Interviewer: The target is an FeS cluster biogenesis domain-containing protein from Eubacteriales, or possibly one domain of it: MNIKIEPTVFAELKDAMTKEGKTAARFYASGCGCKGPVFDISFDHVKEDDVVEEFEGTKFVYEKDFAAALKAPEIIKTENGFAVKRSACGC

The starting binder is a nanobody, numbered sequentially along its chain: QVQLVETGGGLVQPGGSLRLSCTASGFTSSNYYMTWYRQAPGKQRELVAVITITSGYANYTDSVRGRFTISRDNTKNMVYLQMNSLKPEDTAVYYCNVDSSSSWGQGTQVTVSS

Predicted complex (target, then binder):
């Protein structure tokens, strides 16, 4: 997994995770986009069946079945929290 | 080589039901997700539903939520799309896919017409 995140967004993510008392950032599928599953970020603890990736001292977790969708996620800040940047819905 | 075979399409009246089947082979991963896409004439292919093969998590695009159900068989060799309460706007060629890859089957035609 090759995570792309702006340094200021990463600092905000780490602060938010600490304020929630959590130890990992979880990629979870939140819906269907036009080109594939859509992922958001929740804060959680590591669970038994998680894939665990460490990025700059922070744990990121996701479900094994989504590994192909999460090879190079770009994490952005949204109005509702943190998410994986979606591909443009081209027409 | 990933090979995808879609079956179960046909002609139905509005309000009718169909069950599509997908067989995927030619890959070695035991951890993957399956998707159903559809493509109406003159439109781009759109995602309809997703299922994770190991955990069975499923999700849907809003236009089919509550009408379509994605599922997998006990051996994880086949994935299904149960389509209920079909509407004319569901008319399309339906495709399944593994891990949103660039490999495609022939698809199966679904036509909803009175």
């Amino acid at each position: 997994m090759n995570i792309k995140i702006e340094p200021t967004v990463f600092a905000e993510l780490k602060d938010a995770m600490t304020k929630e008392g959590k130890t990992a950032a979880r990629f979870y599928a939140s819906g269907c986009g036009c080109k594939g599953p859509v992922f958001d970020i929740s804060f959680d603890h590591v669970k038994e069946d998680d894939v665990v990736e460490e990025f700059e001292g922070t744990k990121f977790v996701y479900e094994k079945d989504f590994a192909a969708a999460l090879k190079a996620p770009e994490i952005i800040k949204t109005e509702n929290g943190f998410a994986v940047k979606r591909s443009a819905c081209g027409c | 080589q990933v090979q995808l075979v879609e079956t179960g399409g046909g002609l139905v009246q509005p309000g009718g039901s169909l069950r599509l089947s997908c067989t995927a082979s030619g890959f070695t991963s035991s951890n993957y997700y399956m998707t159903w896409y559809r493509q109406a004439p003159g439109k781009q292919r759109e995602l309809v539903a997703v299922i994770t093969i190991t955990s069975g998590y499923a999700n849907y695009t809003d236009s089919v939520r509550g009408r379509f159900t994605i599922s997998r068989d006990n051996t994880k060799n086949m994935v299904y799309l149960q389509m209920n309460s079909l509407k004319p706007e569901d008319t399309a060629v339906y495709y399944c896919n593994v891990d949103s890859s660039s490999s495609w089957g022939q698809g199966t035609q679904v036509t909803v017409s009175s």

How does it sit on the target?

Designer: All the structures and outcomes here are computed predictions, with none measured experimentally. Target Asp65 accepts hydrogen bonds from the backbone of binder Tyr32 in CDR1 and Ile53, Thr54 and Ser55 in CDR2. Binder Thr52 and Ser55 hydrogen-bond to target Glu63, while binder Tyr33 lies against target Pro37, Phe66 and Ala69. Other CDR2 and framework residues meet the target between Ala29 and Gly36, and CDR3 touches target Ala68.

Interviewer: What happens with Ser30Gly, Tyr33Asp and Tyr57Leu together in the binder?

Designer: Predicted affinity falls sharply against the parent, the best design so far. The mutant has no reliable pose, so any reason is an inference. Ser30 only grazes target Asp65, but both tyrosines lean on target Phe66, and aspartate at 33 would bring charge to a nonpolar patch. No single mutation can take the blame.

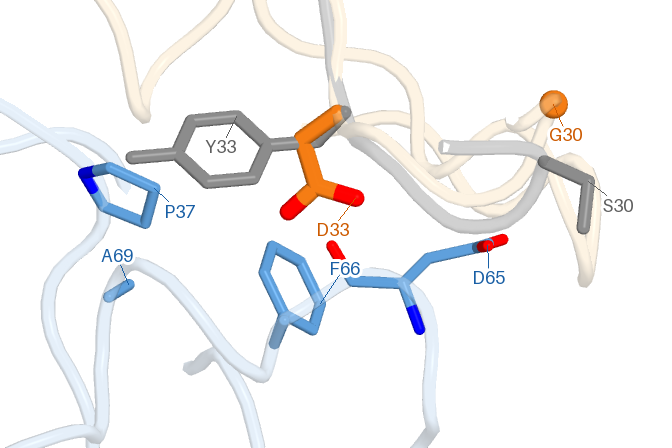
Tyr33Asp and Ser30Gly overlaid on the parent's pose near target Pro37, Asp65, Phe66 and Ala69, with old side chains gray, new ones orange and target residues blue. In every panel, a dashed line is a polar contact in that particular model; a bond that most other predictions lack is treated as absent in the text.

Interviewer: What about Val50Ile in CDR2?

Designer: It is predicted to impair binding. Valine rests against target Cys32, and the mutant cannot be placed with confidence. The extra carbon may fit poorly among this parent's side chains.

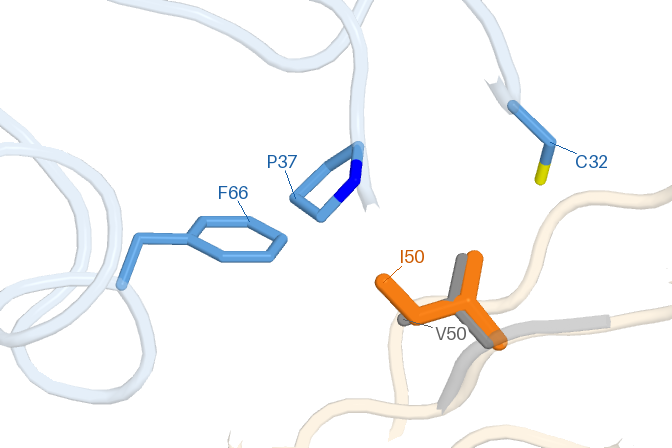
Val50Ile beside target Cys32, Pro37 and Phe66.

Interviewer: And Tyr33Trp in CDR1?

Designer: That is predicted to be strongly deleterious. Tyrosine fits against target Pro37, Phe66 and Ala69, whereas tryptophan yields no dependable pose. Its larger ring system may be too bulky there.

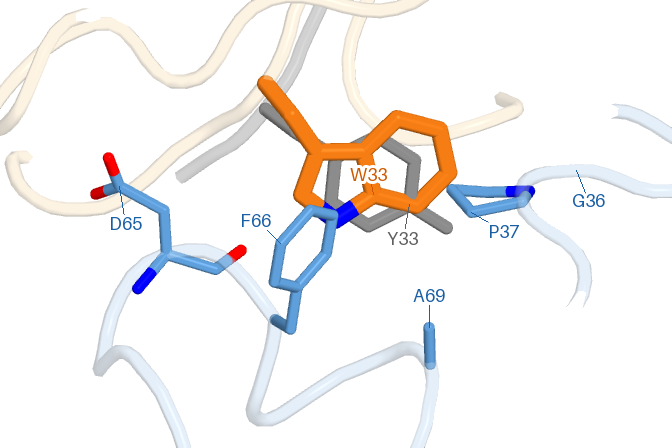
Tyr33Trp with target Pro37, Phe66 and Ala69.

Interviewer: How does Tyr57Phe in CDR2 fare?

Designer: Predicted affinity drops steeply. Tyrosine contacts target Ala29 and Phe66 and hydrogen-bonds to the Ala29 backbone. Phenylalanine lacks only the hydroxyl, yet the pose becomes uncertain, suggesting that a polar contact matters here.

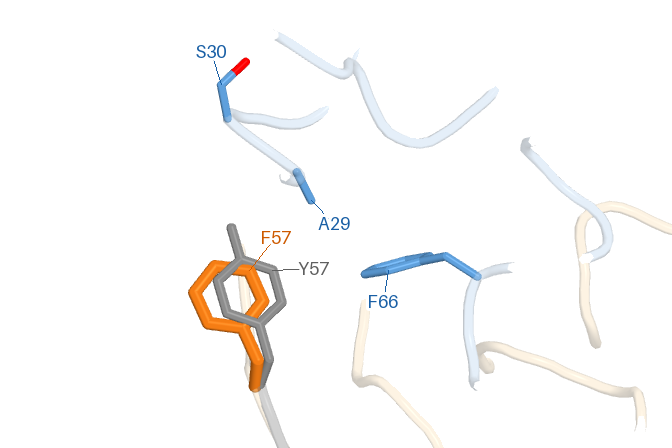
Tyr57Phe overlaid on the parent's pose near target Ala29, Ser30 and Phe66.

Interviewer: What does Asn31Ala in CDR1 do?

Designer: It is predicted to impair binding severely. Asparagine lies against target Lys64 and Asp65, and alanine may be too small and nonpolar for that charged edge, though there is no trustworthy pose to confirm it.

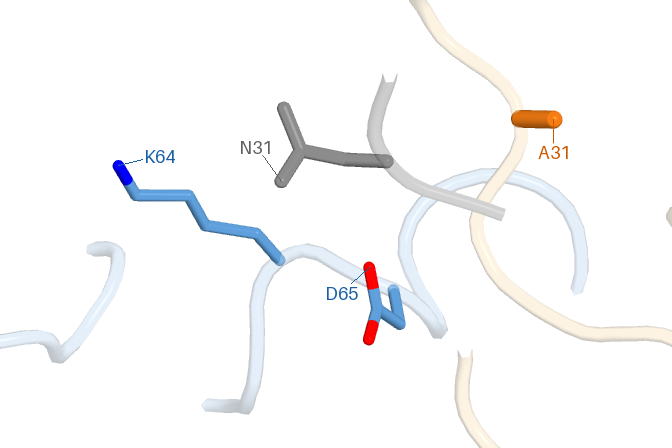
Asn31Ala on the parent's pose beside target Lys64 and Asp65.

Interviewer: And next door, Tyr32Phe?

Designer: Predicted affinity falls a long way, and the placement becomes unreliable. Tyr32 bonds to target Asp65 through its backbone, which phenylalanine shares, so the contacts don't explain the loss.

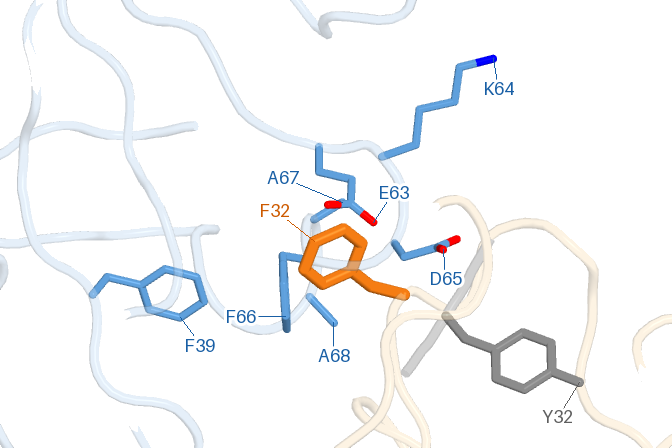
Tyr32Phe on the parent's pose near target Lys64, Asp65 and Phe66.

Interviewer: What about Tyr32Val?

Designer: This too is predicted to be highly deleterious. No convincing pose emerges. A side chain branching so close to the backbone might reshape the loop that bonds to target Asp65.

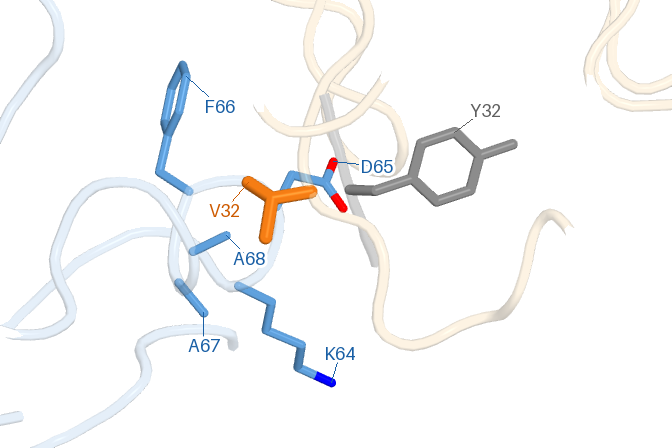
Tyr32Val on the parent's pose along target Lys64 to Ala68.

Interviewer: And Tyr32Leu?

Designer: Again predicted affinity plunges, leaving the binder without a settled position. Taken together, the replacements suggest that this parent relies on tyrosine to hold CDR1 in shape against target Asp65.

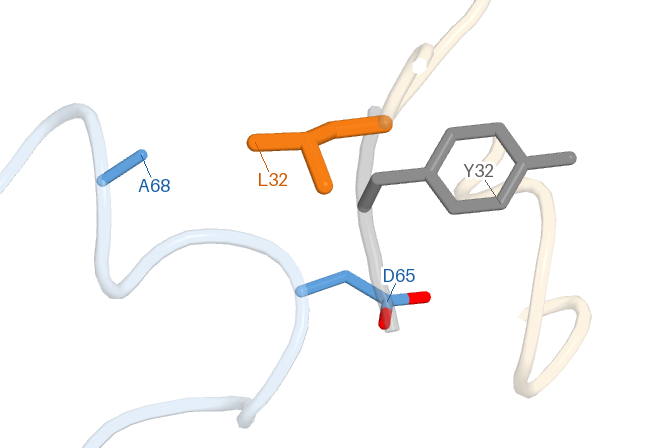
Tyr32Leu with target Asp65 and Ala68.

Interviewer: How does Ser55Phe in CDR2 turn out?

Designer: It is predicted to impair binding greatly. Serine hydrogen-bonds to target Glu63 by its side chain and to Asp65 by its backbone. The mutant's pose is uncertain, but a bulky ring with no hydrogen-bond donor probably suits those acids poorly.

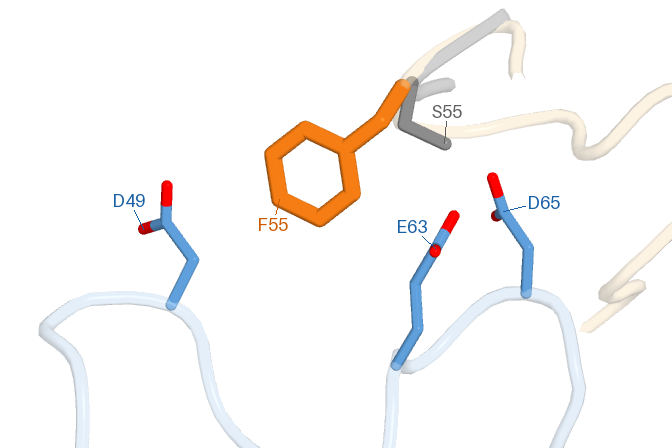
Ser55Phe on the parent's pose near target Asp49, Glu63 and Asp65.

Interviewer: What comes of combining Ser30Gly, Asn31Asp and Tyr57Ser?

Designer: A large fall in predicted affinity, with no reliable pose. Serine at 57 gives up the ring against target Ala29 and Phe66, aspartate at 31 could repel target Asp65, and glycine could loosen CDR1. Their effects can't be separated, and the starting design remains the parent.

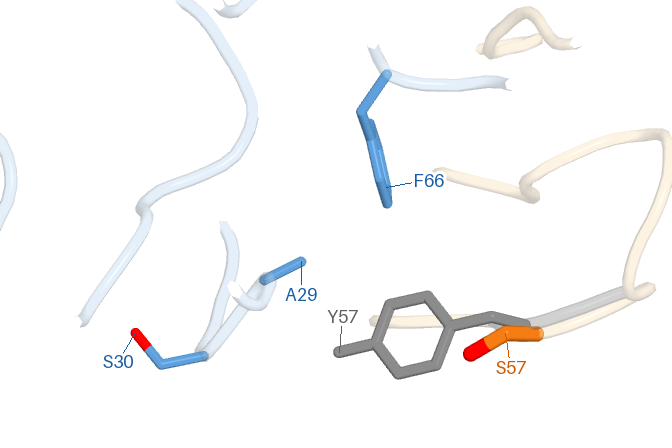
Tyr57Ser on the parent's pose near target Ala29, Ser30 and Phe66.

Interviewer: What about Thr52Ala in CDR2?

Designer: Predicted affinity rises, and this mutant becomes the parent. Alanine loses threonine's hydrogen bond to target Glu63 but still nestles against Asp65 and Phe66. Binder Val50 now reaches target Phe66, and binder Asn59 bonds to the backbone of target Ala29 and Ser30. The smaller side chain may let CDR2 settle more snugly, outweighing the lost bond.

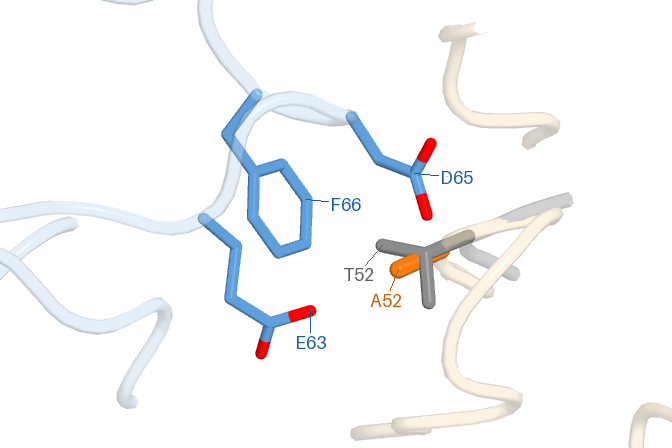
Thr52Ala with target Glu63, Asp65 and Phe66.

Interviewer: And Asn59Leu, also in CDR2?

Designer: It is predicted to be beneficial, and joins Thr52Ala in the parent. Leucine trades those hydrogen bonds for packing along target Ala29, Ser30 and Gly31, while binder framework Tyr37 gains a bond to the backbone of target Lys35. Such small strand residues may offer a flat surface that leucine can cover without the cost of burying a polar group.

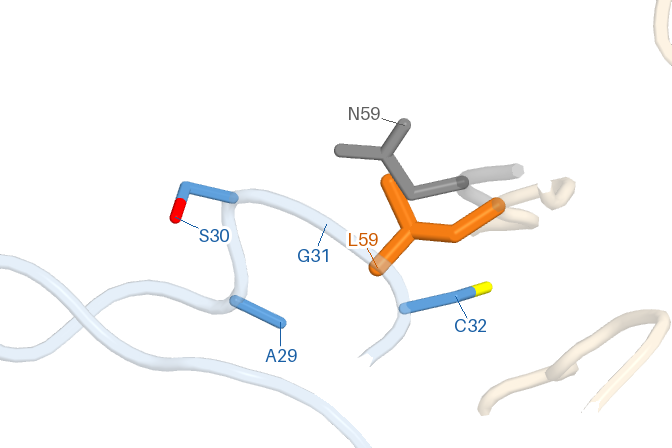
Asn59Leu along target Ala29, Ser30, Gly31 and Cys32.

Interviewer: What does Val50Ile do in this parent?

Designer: Here it is predicted to be neutral, so valine stays. Valine touches target Phe66, and isoleucine reaches Cys32 and Pro37 as well, without evident gain. Its earlier penalty seems to depend on the surrounding residues.

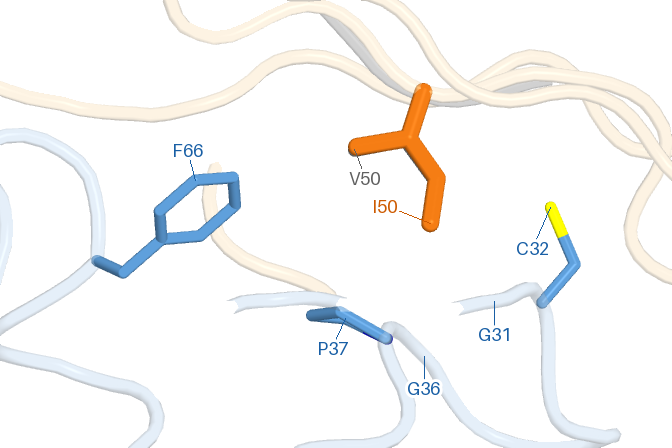
Val50Ile among target Cys32, Gly36, Pro37 and Phe66.

Interviewer: How about Asn31Tyr?

Designer: Predicted affinity falls sharply. Asparagine rests on target Lys64, whereas tyrosine finds no lasting contact with the target. The large ring may have nowhere to settle in this parent.

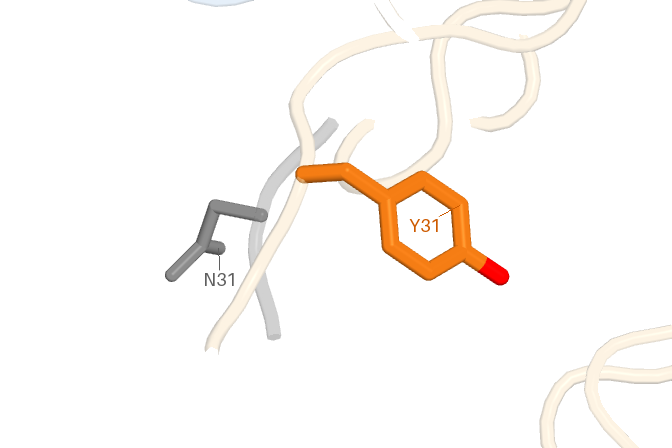
Asn31Tyr with the parent overlaid on the mutant's pose and no target residue near enough to draw.

Interviewer: And Ser55Glu?

Designer: It is predicted to be strongly deleterious, and the complex has no dependable arrangement. Glutamate removes the hydroxyl that bonds to target Glu63 and would put negative charge beside both Glu63 and Asp65, so repulsion is plausible.

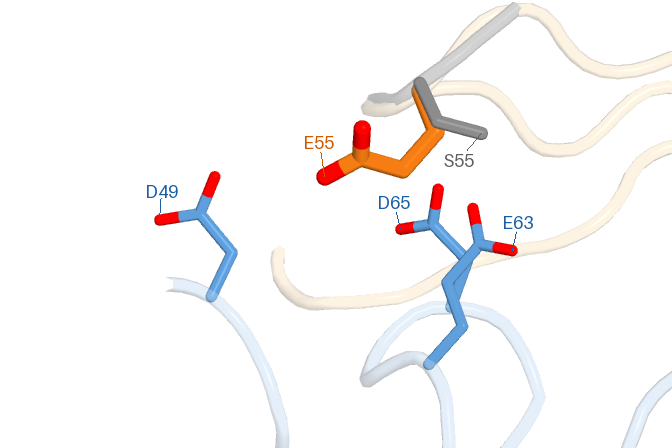
Ser55Glu on the parent's pose near target Asp49, Glu63 and Asp65.

Interviewer: What happens with Tyr33Phe?

Designer: Predicted affinity is about unchanged, and tyrosine stays. Either ring lies against target Pro37, Phe66 and Ala69, and the backbone-to-backbone hydrogen bond with target Asp65 persists. The ring appears to matter more than its hydroxyl.

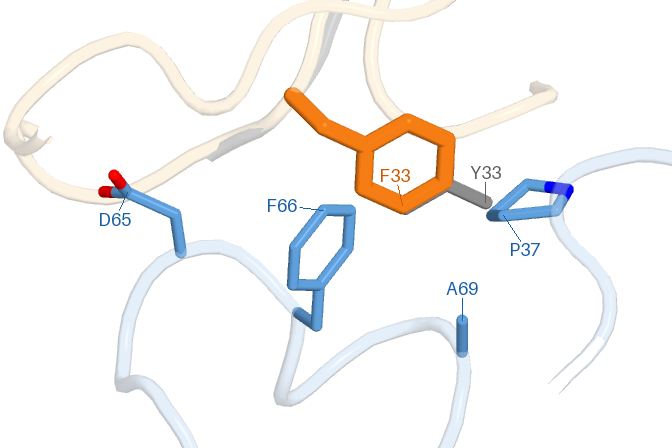
Tyr33Phe with target Pro37, Asp65, Phe66 and Ala69.

Interviewer: And Tyr32Phe in this parent?

Designer: It is predicted to be neutral and isn't carried forward. Both residues make the backbone bond to target Asp65. Perhaps the interface with Ala52 and Leu59 is secure enough to absorb a change that the starting design cannot.

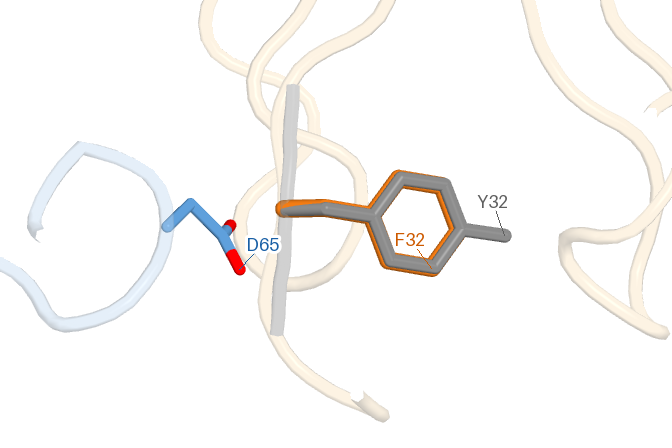
Tyr32Phe beside target Asp65.

Interviewer: What comes of combining Asn31Tyr, Val50Ile and Tyr57Thr?

Designer: Together they are predicted to improve binding, and all three enter the parent. Tyr31 rests on target Lys64, as asparagine does. Position 50 shifts from target Phe66 to Cys32, Gly36 and Pro37. Thr57 gives up tyrosine's contacts with target Ala29 and Phe66 and hydrogen-bonds to Glu63 instead. Binder Thr54 gains packing against target Asp65, and binder Thr61 against target Cys32, while binder Leu59 loses touch with target Ser30.

In the same parent, Asn31Tyr alone is predicted to be very harmful and Val50Ile neutral. Threonine may allow a seating that accommodates both, but no mutant isolates it.

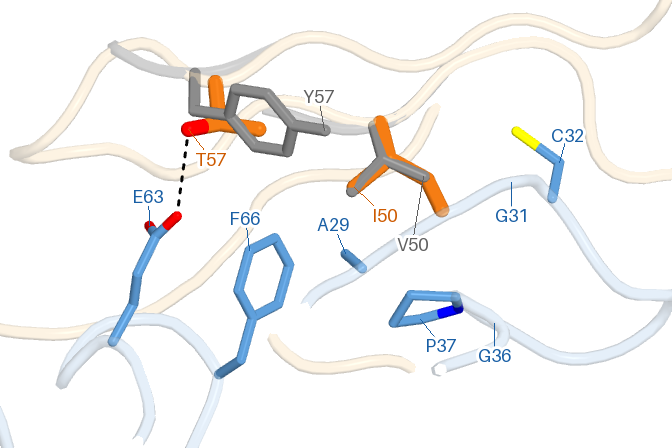
Val50Ile and Tyr57Thr with target Ala29, Cys32, Pro37, Glu63 and Phe66.

Interviewer: What about Tyr32Glu, Tyr33Asp and Leu59Phe together?

Designer: Predicted affinity falls steeply, and no credible pose remains. The new acids would sit near target Asp65, and the ring against target Pro37, Phe66 and Ala69 is gone. Phenylalanine might also crowd target Ala29 and Gly31, where leucine fits. Any of these could contribute.

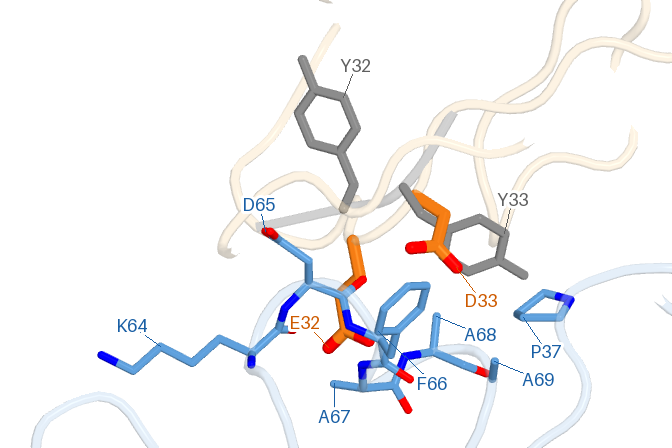
Tyr33Asp and Tyr32Glu on the parent's pose near target Pro37, Asp65, Phe66 and Ala69.

Interviewer: Which design comes out best overall?

Designer: The one carrying Asn31Tyr, Val50Ile, Thr52Ala, Tyr57Thr and Asn59Leu. Its predicted affinity is far above the starting design's, and its interface is modelled with confidence. Its sequence is: QVQLVETGGGLVQPGGSLRLSCTASGFTSSYYYMTWYRQAPGKQRELVAIIAITSGTALYTDSVRGRFTISRDNTKNMVYLQMNSLKPEDTAVYYCNVDSSSSWGQGTQVTVSS

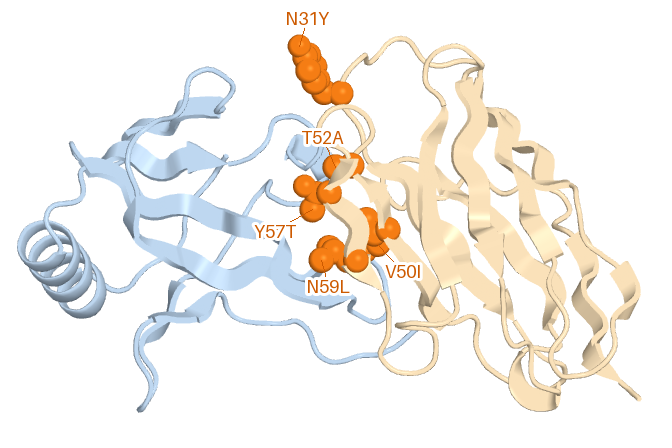
The whole final complex, with the target pale blue, the binder pale orange and side chains that differ from the start as orange spheres.

Interviewer: So what does this target want from a binder?

Designer: The predictions favor hydrogen-bond donors around its acidic loop. The binder's backbone at 32, 33 and 53 to 55 holds target Asp65, helped by the Thr54 side chain, while binder Ser55 and Thr57 offer hydroxyls to target Glu63.

Beside that polar core, they favor closely sized nonpolar groups: a tyrosine or phenylalanine ring at binder position 33 against target Pro37, Phe66 and Ala69, a small alanine at 52, and leucine at 59 along the target's strand. Binder Tyr31 and Ile50 are favored only in combination with Thr57.

They argue against tryptophan at 33 and against bulk or negative charge at 55. Acidic residues at 31 to 33 also look unfavorable, though that evidence comes only from combined mutations. At binder positions 31, 32 and 50, the preferred side chain depends on the rest of the interface, so avoid assuming that a result in one parent holds in another.